User: How does this starting nanobody sit on its target, a putative pterin-4-alpha-carbinolamine dehydratase from Pseudomonadota?

Target: MVDTSAEDTIAPPLTLRHCRPRAREAALSAEMIAVLLEELPEWRVEGGVLTRLFAFGDYRETIAFVNASAWISQREDHHPELHVGYNRCQVQYVTHEVGGLSENDFICAAMLDALLARG

Starting design: EVQLVESGGGLVQPGGSLRLSCAASGFTSRIAITAWFRQAPGKEREGVSGILANVDITYYADSVKGRFTISSDNAKNTVYLQMNSLRPEDTAVYYCARQAYATGMTLGTEYYDYWGKGTLVTVSS

Folding the sequences together gives this model.
């Protein structure tokens, strides 16, 4: 009988997970979305899209965020829509291959929050 | 006053290990791309490894992949370079550098605005 470790019964924090292809998987249920949103209090689901508006002091800070976020998107091979203003960036995640939201959306959202976390 | 201070350099035999530290102070931006560069005598400064500290996204020059590991301790505002399996060609002054505006994960020196004074690493028999 294969013994399961404690890690198999406790999922790691979202920022320690990684995105993967989700083809042939179902979108997350409303119940699972609600659980994951508890970890992301500044994010909301609107029209089936996981979104947050990030605000900054000026354009340079806004563009720095956009550039840093691209490292996350490229590493995880999962990309948001970005709507960039001079002092704000609205980020929108969805997983088209499942027709809704997947864990990938929440993993990347958590990583974007971490970019601005105080150490 | 912003400051980057390297430490941990020294003399080591080939195949040995060293751990470099880069302590940052005075920075107000929370988005930190920090990198290690090195310069051997008579050579141009070259990128070694970089990290986006808050999310531990890392990048390495091909010549050091598998031997060097960059990491961060965000509570101490410190970035580390663990150097294993050192070779004579790793001999150089190692510099810590930080981007003022997180332009991207690049090891081009022109993208780094703040630089430490360097720490010498000598790999020799």
């Amino acid at each position: 009988m294969v013994d399961t470790s404690a890690e198999d019964t406790i999922a790691p924090p979202l920022t320690l997970r990684h995105c993967r292809p989700r083809a042939r998987e179902a979108a997350l249920s409303a119940e699972m979305i609600a659980v994951l949103l508890e970890e992301l209090p500044e994010w909301r689901v609107e029209g089936g899209v996981l979104t947050r508006l990030f605000a900054f002091g000026d354009y340079r800070e806004t563009i720095a965020f956009v550039n840093a976020s691209a490292w996350i998107s490229q590493r995880e091979d999962h990309h948001p829509e970005l709507h960039v203003g001079y002092n704000r960036c609205q980020v929108q995640y969805v997983t088209h291959e499942v027709g809704g939201l997947s864990e990938n959306d929440f993993i990347c959202a958590a990583m974007l929050d971490a970019l601005l976390a105080r150490g | 006053e912003v400051q980057l201070v390297e430490s941990g350099g020294g003399l080591v035999q080939p195949g040995g290990s060293l751990r470099l530290s880069c302590a940052a102070s005075g920075f107000t931006s929370r988005i930190a791309i920090t990198a290690w560069f090195r310069q051997a005598p008579g050579k141009e400064r070259e990128g070694v490894s970089g990290i986006l500290a808050n999310v531990d996204i890392t990048y390495y020059a091909d010549s050091v992949k598998g031997r060097f590991t960059i990491s961060s301790d965000n509570a101490k505002n410190t970035v580390y370079l663990q150097m294993n399996s050192l070779r004579p060609e790793d001999t150089a002054v190692y510099y810590c550098a930080r981007q003022a505006y997180a332009t991207g994960m690049t090891l081009g020196t022109e993208y780094y605005d703040y630089w430490g004074k360097g720490t010498l690493v000598t790999v020799s028999s």

Advisor: It covers a largely hydrophobic, helical surface. Numbering each chain sequentially, Ile31 in CDR1 rests on target Phe65, Ala68 and Leu116. In CDR2, Leu52, Asn54 and Val55 gather around target Leu115, while Ile57 meets target Trp71, Ile72 and Arg75. In CDR3, Tyr101 and the Ala102 backbone hydrogen-bond to target Arg60 and Asn67, respectively, and Met105 leans on Trp71.

All structures here are modeled, so every binding effect is a prediction, not a measurement. Each variant is built from the best design so far, the baseline.

User: Is the I33N variant a stronger binder than the starting design?

Advisor: No, it is predicted to be weaker. Binder Ile33, in CDR1, has no consistent target contact, yet with asparagine the nanobody cannot be placed reliably. Direct contacts don't explain this, though a hydrophobic residue here may support the binding loops.

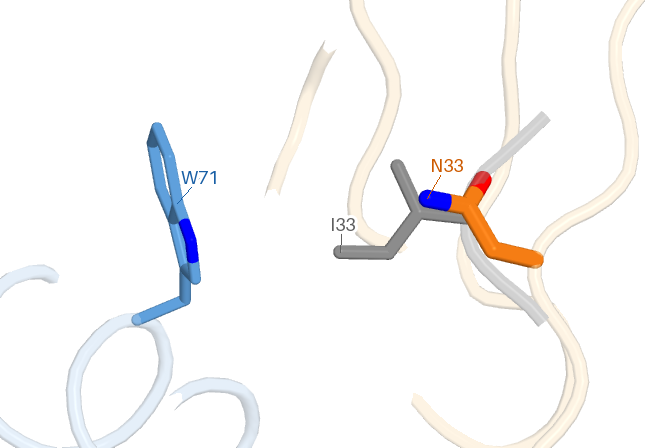
I33N near target Trp71, with the old side chain gray, the new one orange and the target blue. Here and below, any dashes link polar atoms that lie close in one sampled model; the text counts only contacts that most of the models share.

User: Would ordering I31L, L52M and G104L together give me a better binder?

Advisor: No, a worse one is expected. Binder Ile31 and Leu52 normally flank target Ala68, while Gly104 in CDR3 grazes target Trp71. The variant's placement is uncertain. All the replacements are hydrophobic, so shape may matter, but no single substitution can be blamed.

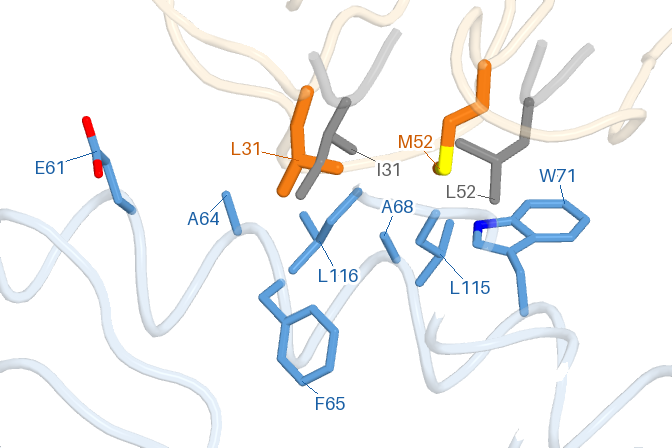
I31L and L52M with target Phe65, Ala68, Leu115 and Leu116.

User: Explain what R30V does to binding.

Advisor: It leaves predicted binding about the same. Binder Arg30, in CDR1, lies against the similarly positive target Arg118, whereas valine contacts target Leu116. Removing that charge pairing brings no clear benefit, so Arg30 stays.

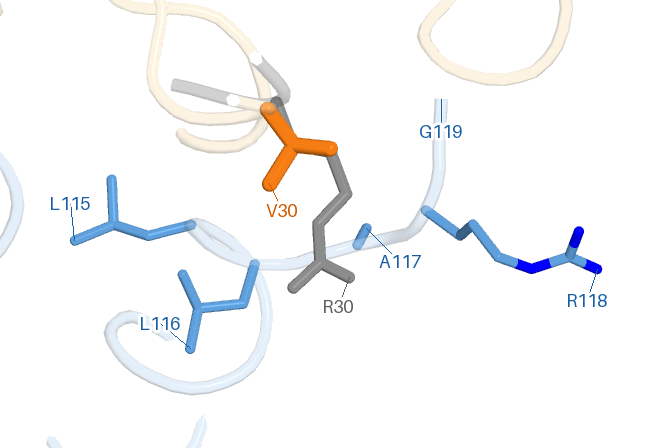
R30V beside target Leu116 and Arg118.

User: Rank T103I, M105F and T106P together against the baseline.

Advisor: They look equivalent in the predictions, and the baseline stands. In CDR3, Ile103 gains a backbone hydrogen bond to target Trp71, Phe105 takes over methionine's contact with that ring, and position 106 still makes no lasting contact. Binder Tyr101 loses its hydrogen bond to target Arg60, perhaps offsetting any gain.

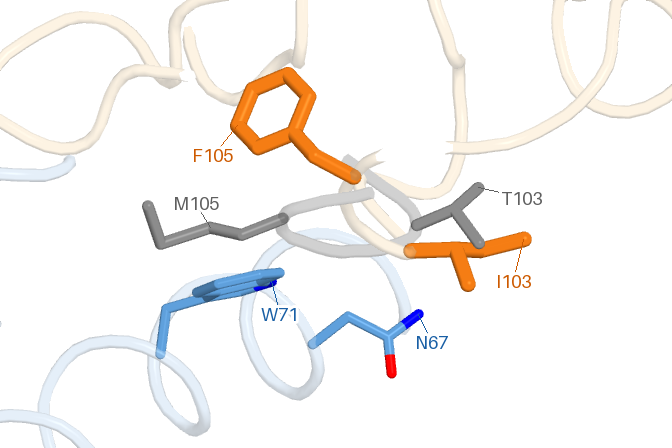
T103I and M105F with target Asn67 and Trp71.

User: Is the variant with R30V, I31W and G104W stronger?

Advisor: No, it is computed to be weaker, with no dependable binding arrangement. R30V alone is neutral, which casts suspicion on the tryptophans. They may be too large where binder Ile31 meets target Phe65, Ala68 and Leu116, or where binder Gly104 approaches target Trp71.

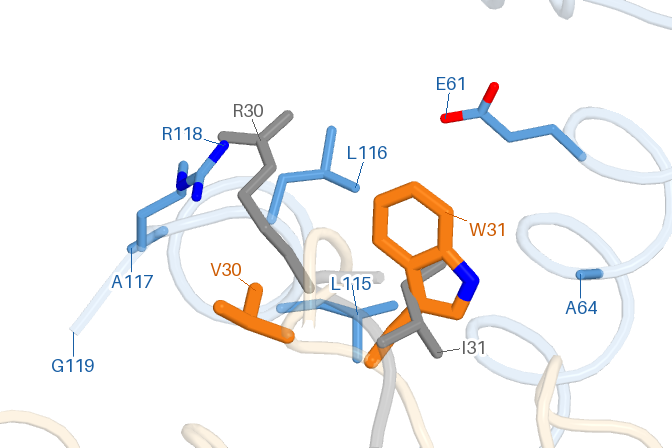
I31W and R30V with target Ala64, Leu116 and Arg118.

User: Would Y101D give me a better binder than I have now?

Advisor: Yes, a better one is predicted. Binder Tyr101 hydrogen-bonds to target Arg60, while aspartate stays against that residue and forms a salt bridge. The complementary charge plausibly explains the gain, and Y101D enters the baseline.

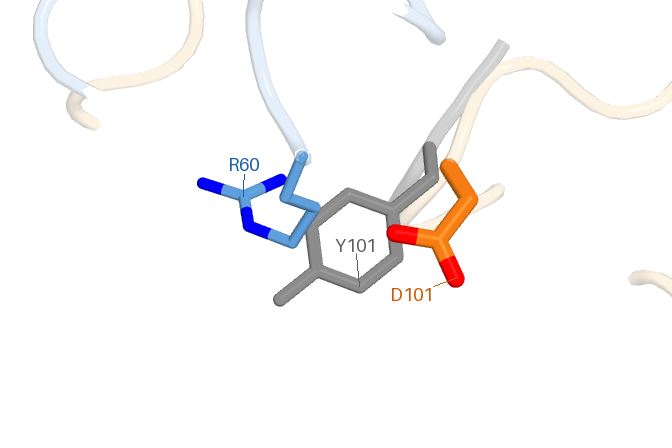
Y101D beside target Arg60.

User: What do R30F, N54V and A102M together do to binding?

Advisor: They greatly impair predicted binding, leaving the complex poorly defined. In this baseline, binder Arg30 hydrogen-bonds to the target backbone at Ala55, and binder Asn54 does so at Ala114 and Leu115. Their nonpolar replacements cannot make those side-chain bonds, and methionine may crowd binder Ala102's spot on target Ala64. The effects cannot be separated.

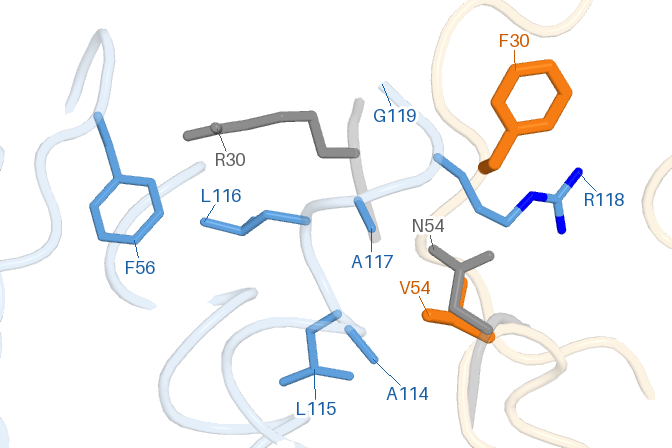
N54V and R30F with target Phe56, Ala114, Leu115 and Leu116.

User: Which binds more strongly, the baseline or a variant with D101Y, G104A and M105L?

Advisor: The variant appears far stronger in the model and becomes the baseline. Binder Tyr101 touches target Arg60 without the salt bridge. Like their predecessors, binder Ala104 skims target Trp71 and Leu105 rests on it. Elsewhere, binder Ile33 and Leu52 now reach Trp71, and the Ala102 backbone regains its hydrogen bond to target Asn67.

Closer packing around the tryptophan may be the reason. Since Tyr101 simply restores the starting residue, the advance over the start lies with G104A and M105L, in unknown shares.

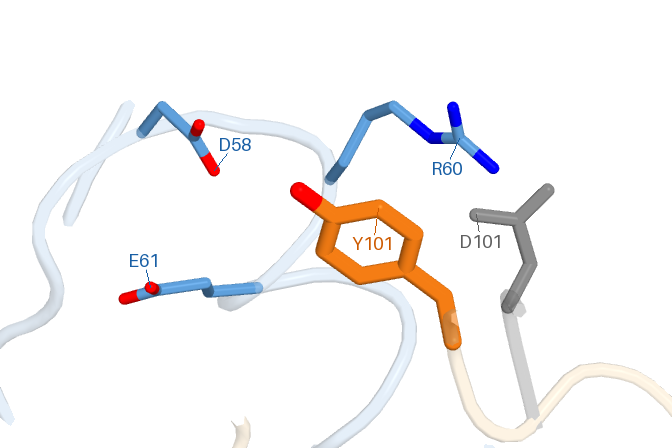
D101Y with target Asp58, Arg60 and Glu61.

User: Does combining R30I, Y101W and T103N make a stronger binder?

Advisor: No, a far weaker one is predicted. In the baseline, binder Arg30 contacts target Leu116, Tyr101 contacts target Arg60, and Thr103 brushes target Asn67 and Trp71. The variant has no trustworthy placement, so its contacts cannot identify the cause.

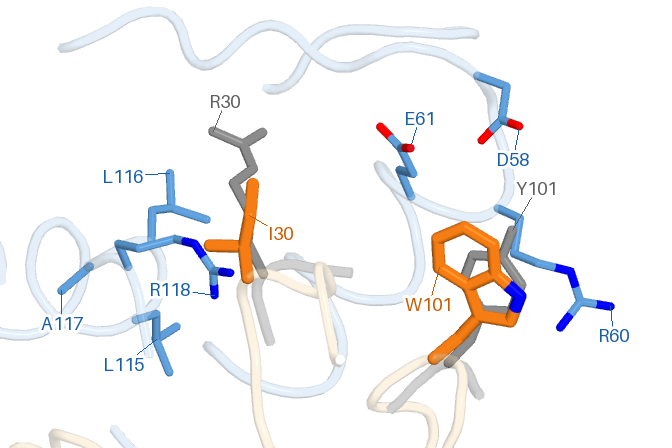
R30I and Y101W with target Arg60, Glu61 and Leu116.

User: Would ordering A104F get me a better binder?

Advisor: No, expect a much worse one. Despite its size, phenylalanine at binder position 104 still only grazes target Trp71. Binder Ile33 and Leu52 lose that ring, and Ala102 loses its backbone bond to target Asn67. The added bulk seems to disturb the surrounding fit.

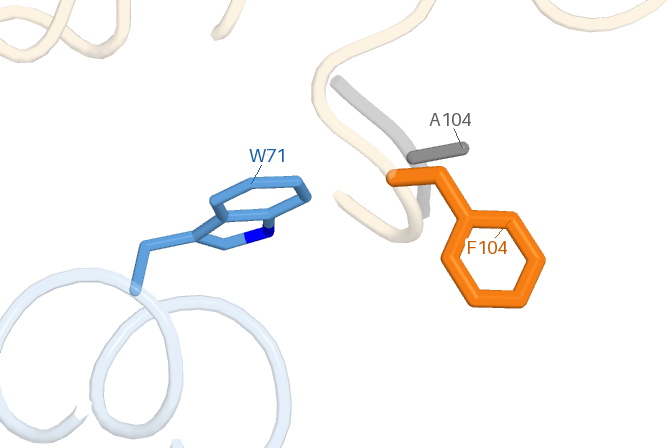
A104F near target Trp71.

User: How does R30Q affect binding?

Advisor: Predicted binding is essentially unchanged, so Arg30 remains. Glutamine keeps the contact with target Leu116, although binder Asn54 loses its hydrogen bond to the backbone of target Leu115. As with valine, the positive charge at position 30 appears dispensable.

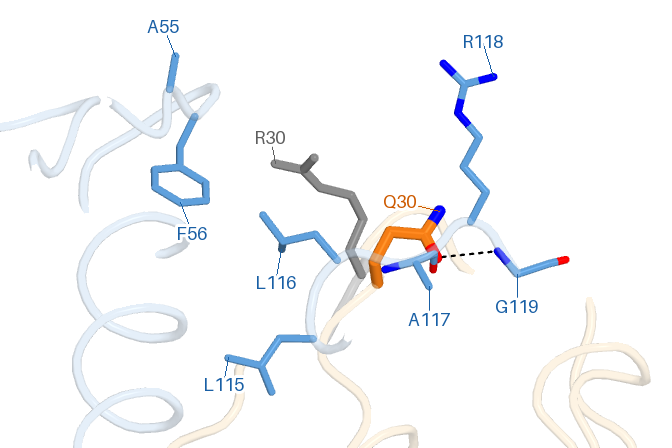
R30Q with target Leu115, Leu116 and Arg118.

User: Rank the combination of I31V, I33Q and V55G against the baseline.

Advisor: The baseline is predicted to bind far more strongly, and the variant finds no convincing fit. The substitutions shorten binder Ile31, put a polar group beside target Trp71, and remove the binder Val55 side chain from target Ile72, Met111 and Leu115. Any of these could erode hydrophobic packing.

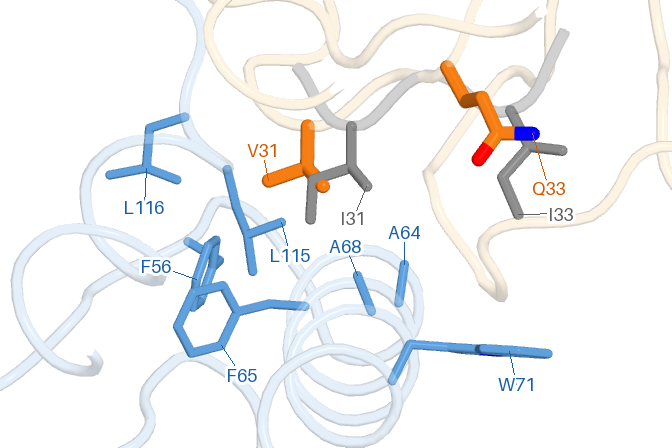
I31V and I33Q with target Phe65, Ala68, Trp71 and Leu116.

User: Is the L52D variant stronger than the baseline?

Advisor: No, it is modeled as far weaker, with an uncertain orientation on the target. Binder Leu52 nestles among target Ala68, Trp71 and Leu115. Aspartate would put a charge into that nonpolar patch, probably shedding water without finding a compensating partner.

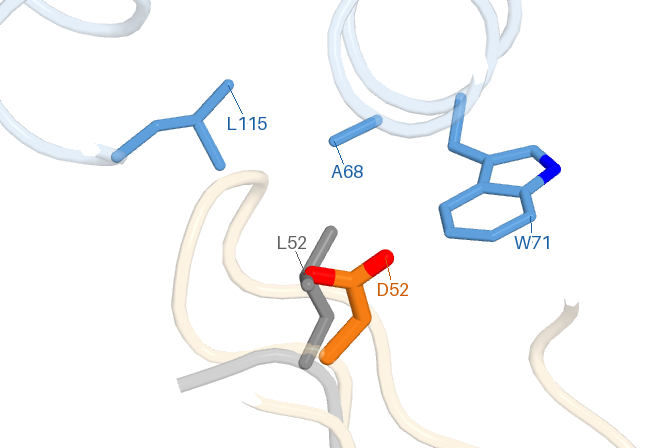
L52D laid onto the earlier design's pose, with target Ala68, Trp71 and Leu115.

User: Would L52T give me a better binder?

Advisor: No, the prediction is far worse, again without a reliable placement. Threonine is uncharged, so charge alone cannot explain both results. Both replacements are shorter and more polar than leucine, suggesting that this binder position needs hydrophobic reach.

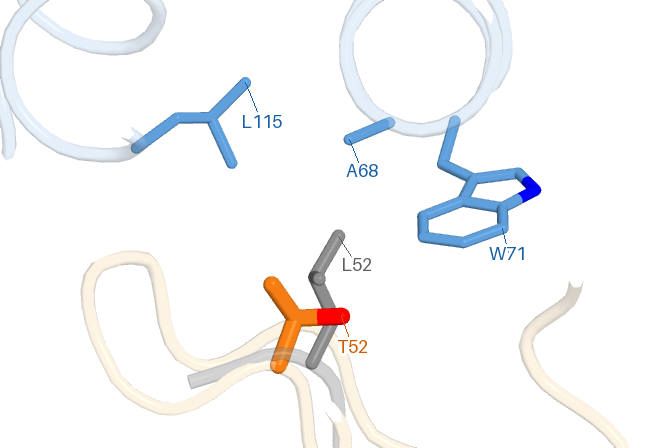
L52T with target Ala68, Trp71 and Leu115.

User: Explain what T103G, A104F and L105M do together.

Advisor: They sharply impair computed binding. Binder Gly103 keeps threonine's glancing contacts and Met105 still meets target Trp71, but Phe104 has no persistent partner. The same Trp71 and Asn67 contacts disappear as with A104F alone, so that substitution may be enough to explain the drop.

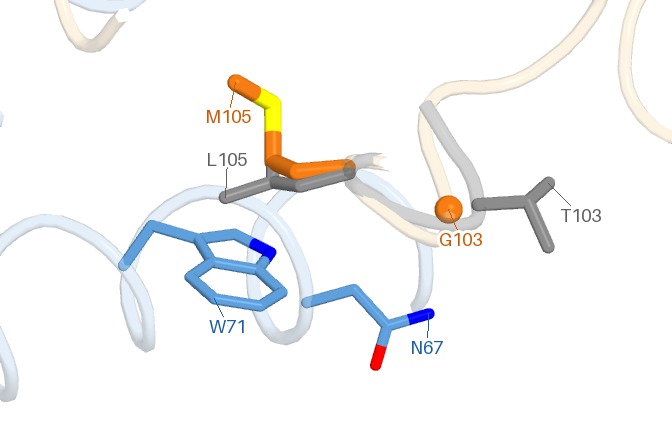
L105M and T103G with target Asn67 and Trp71.

User: How does the variant with A102V, A104F and L105M rank against the baseline?

Advisor: The baseline is expected to bind much more strongly. Binder Val102 keeps the backbone bond to target Asn67 and contacts target Ala68, while Phe104 and Met105 both lie against target Trp71. However, binder Ile31 loses Ala68, and binder Ile33 and Leu52 lose Trp71. The new CDR3 contacts apparently cannot replace those of the other loops.

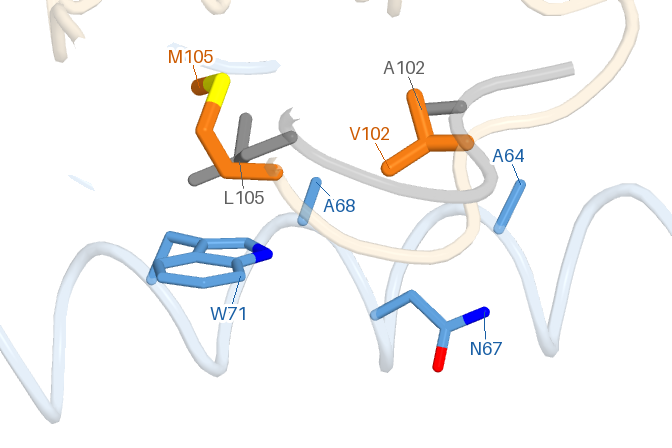
A102V and L105M with target Asn67, Ala68 and Trp71.

User: Is the I33V variant a stronger binder?

Advisor: Yes, it is predicted to be stronger and becomes the baseline. Binder Val33 touches target Trp71 just as isoleucine does, so the contacts don't explain the gain. Valine remains hydrophobic and branched, and its smaller size may fit more comfortably.

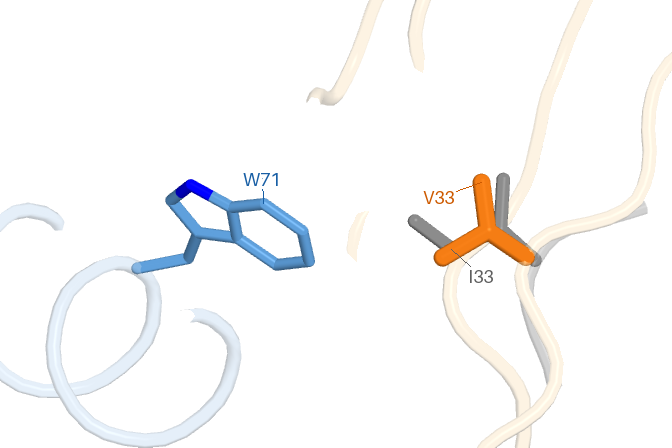
I33V beside target Trp71.

User: Would ordering A102N improve on what I have now?

Advisor: No, it gives a far worse predicted binder. Binder Ala102 bonds through its backbone to target Asn67 and touches target Trp71, whereas asparagine holds no stable contact. Binder Ile31 and Thr103 gain contacts with target Ala64, but binder Val33 and Leu52 lose Trp71. The larger, polar side chain may shift the loops.

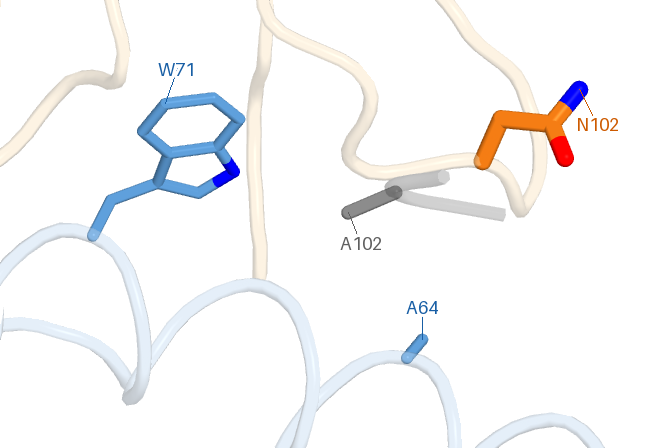
A102N with target Ala64 and Trp71.

User: Which design is best overall?

Advisor: The one carrying I33V, G104A and M105L, with position 101 back to tyrosine. It is predicted to bind far better than the start, and its interface is modeled with confidence.

Final design: EVQLVESGGGLVQPGGSLRLSCAASGFTSRIAVTAWFRQAPGKEREGVSGILANVDITYYADSVKGRFTISSDNAKNTVYLQMNSLRPEDTAVYYCARQAYATALTLGTEYYDYWGKGTLVTVSS

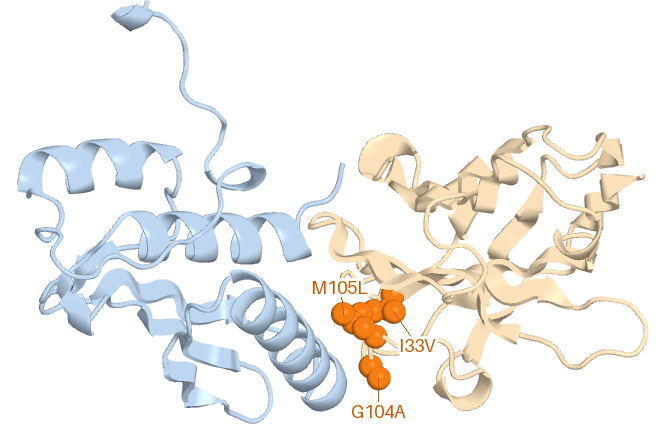
The final complex, with the target pale blue, the binder pale orange and the side chains changed by I33V, G104A and M105L as orange spheres.

User: What does this target want from a binder?

Advisor: The predictions favor hydrophobic side chains fitted closely around target Trp71, supplied by binder Val33, Leu52, Ile57, Ala102 and Leu105, with a small Ala104 alongside. Binder Ile31 extends the packing to target Phe65, Ala68 and Leu116, and binder Val55 to target Ile72, Met111 and Leu115.

Hydrogen bonds border this patch. Binder Asn54 reaches the target backbone at Ala114 and Ala117, while the backbones of binder Val55 and Ala102 engage target Arg75 and Asn67, respectively. Binder position 101 faces target Arg60. Aspartate is favored there in the starting design, but is untested alongside the final substitutions. Binder position 30 tolerates valine or glutamine without a gain.

On the binder, the predictions argue against short polar residues at 52, asparagine at 33 or 102, and phenylalanine at 104. Other bulky residues at 104 are suspect too, though they appear only in combinations. Above all, the predictions favor side chains that let all three loops reach target Trp71 together.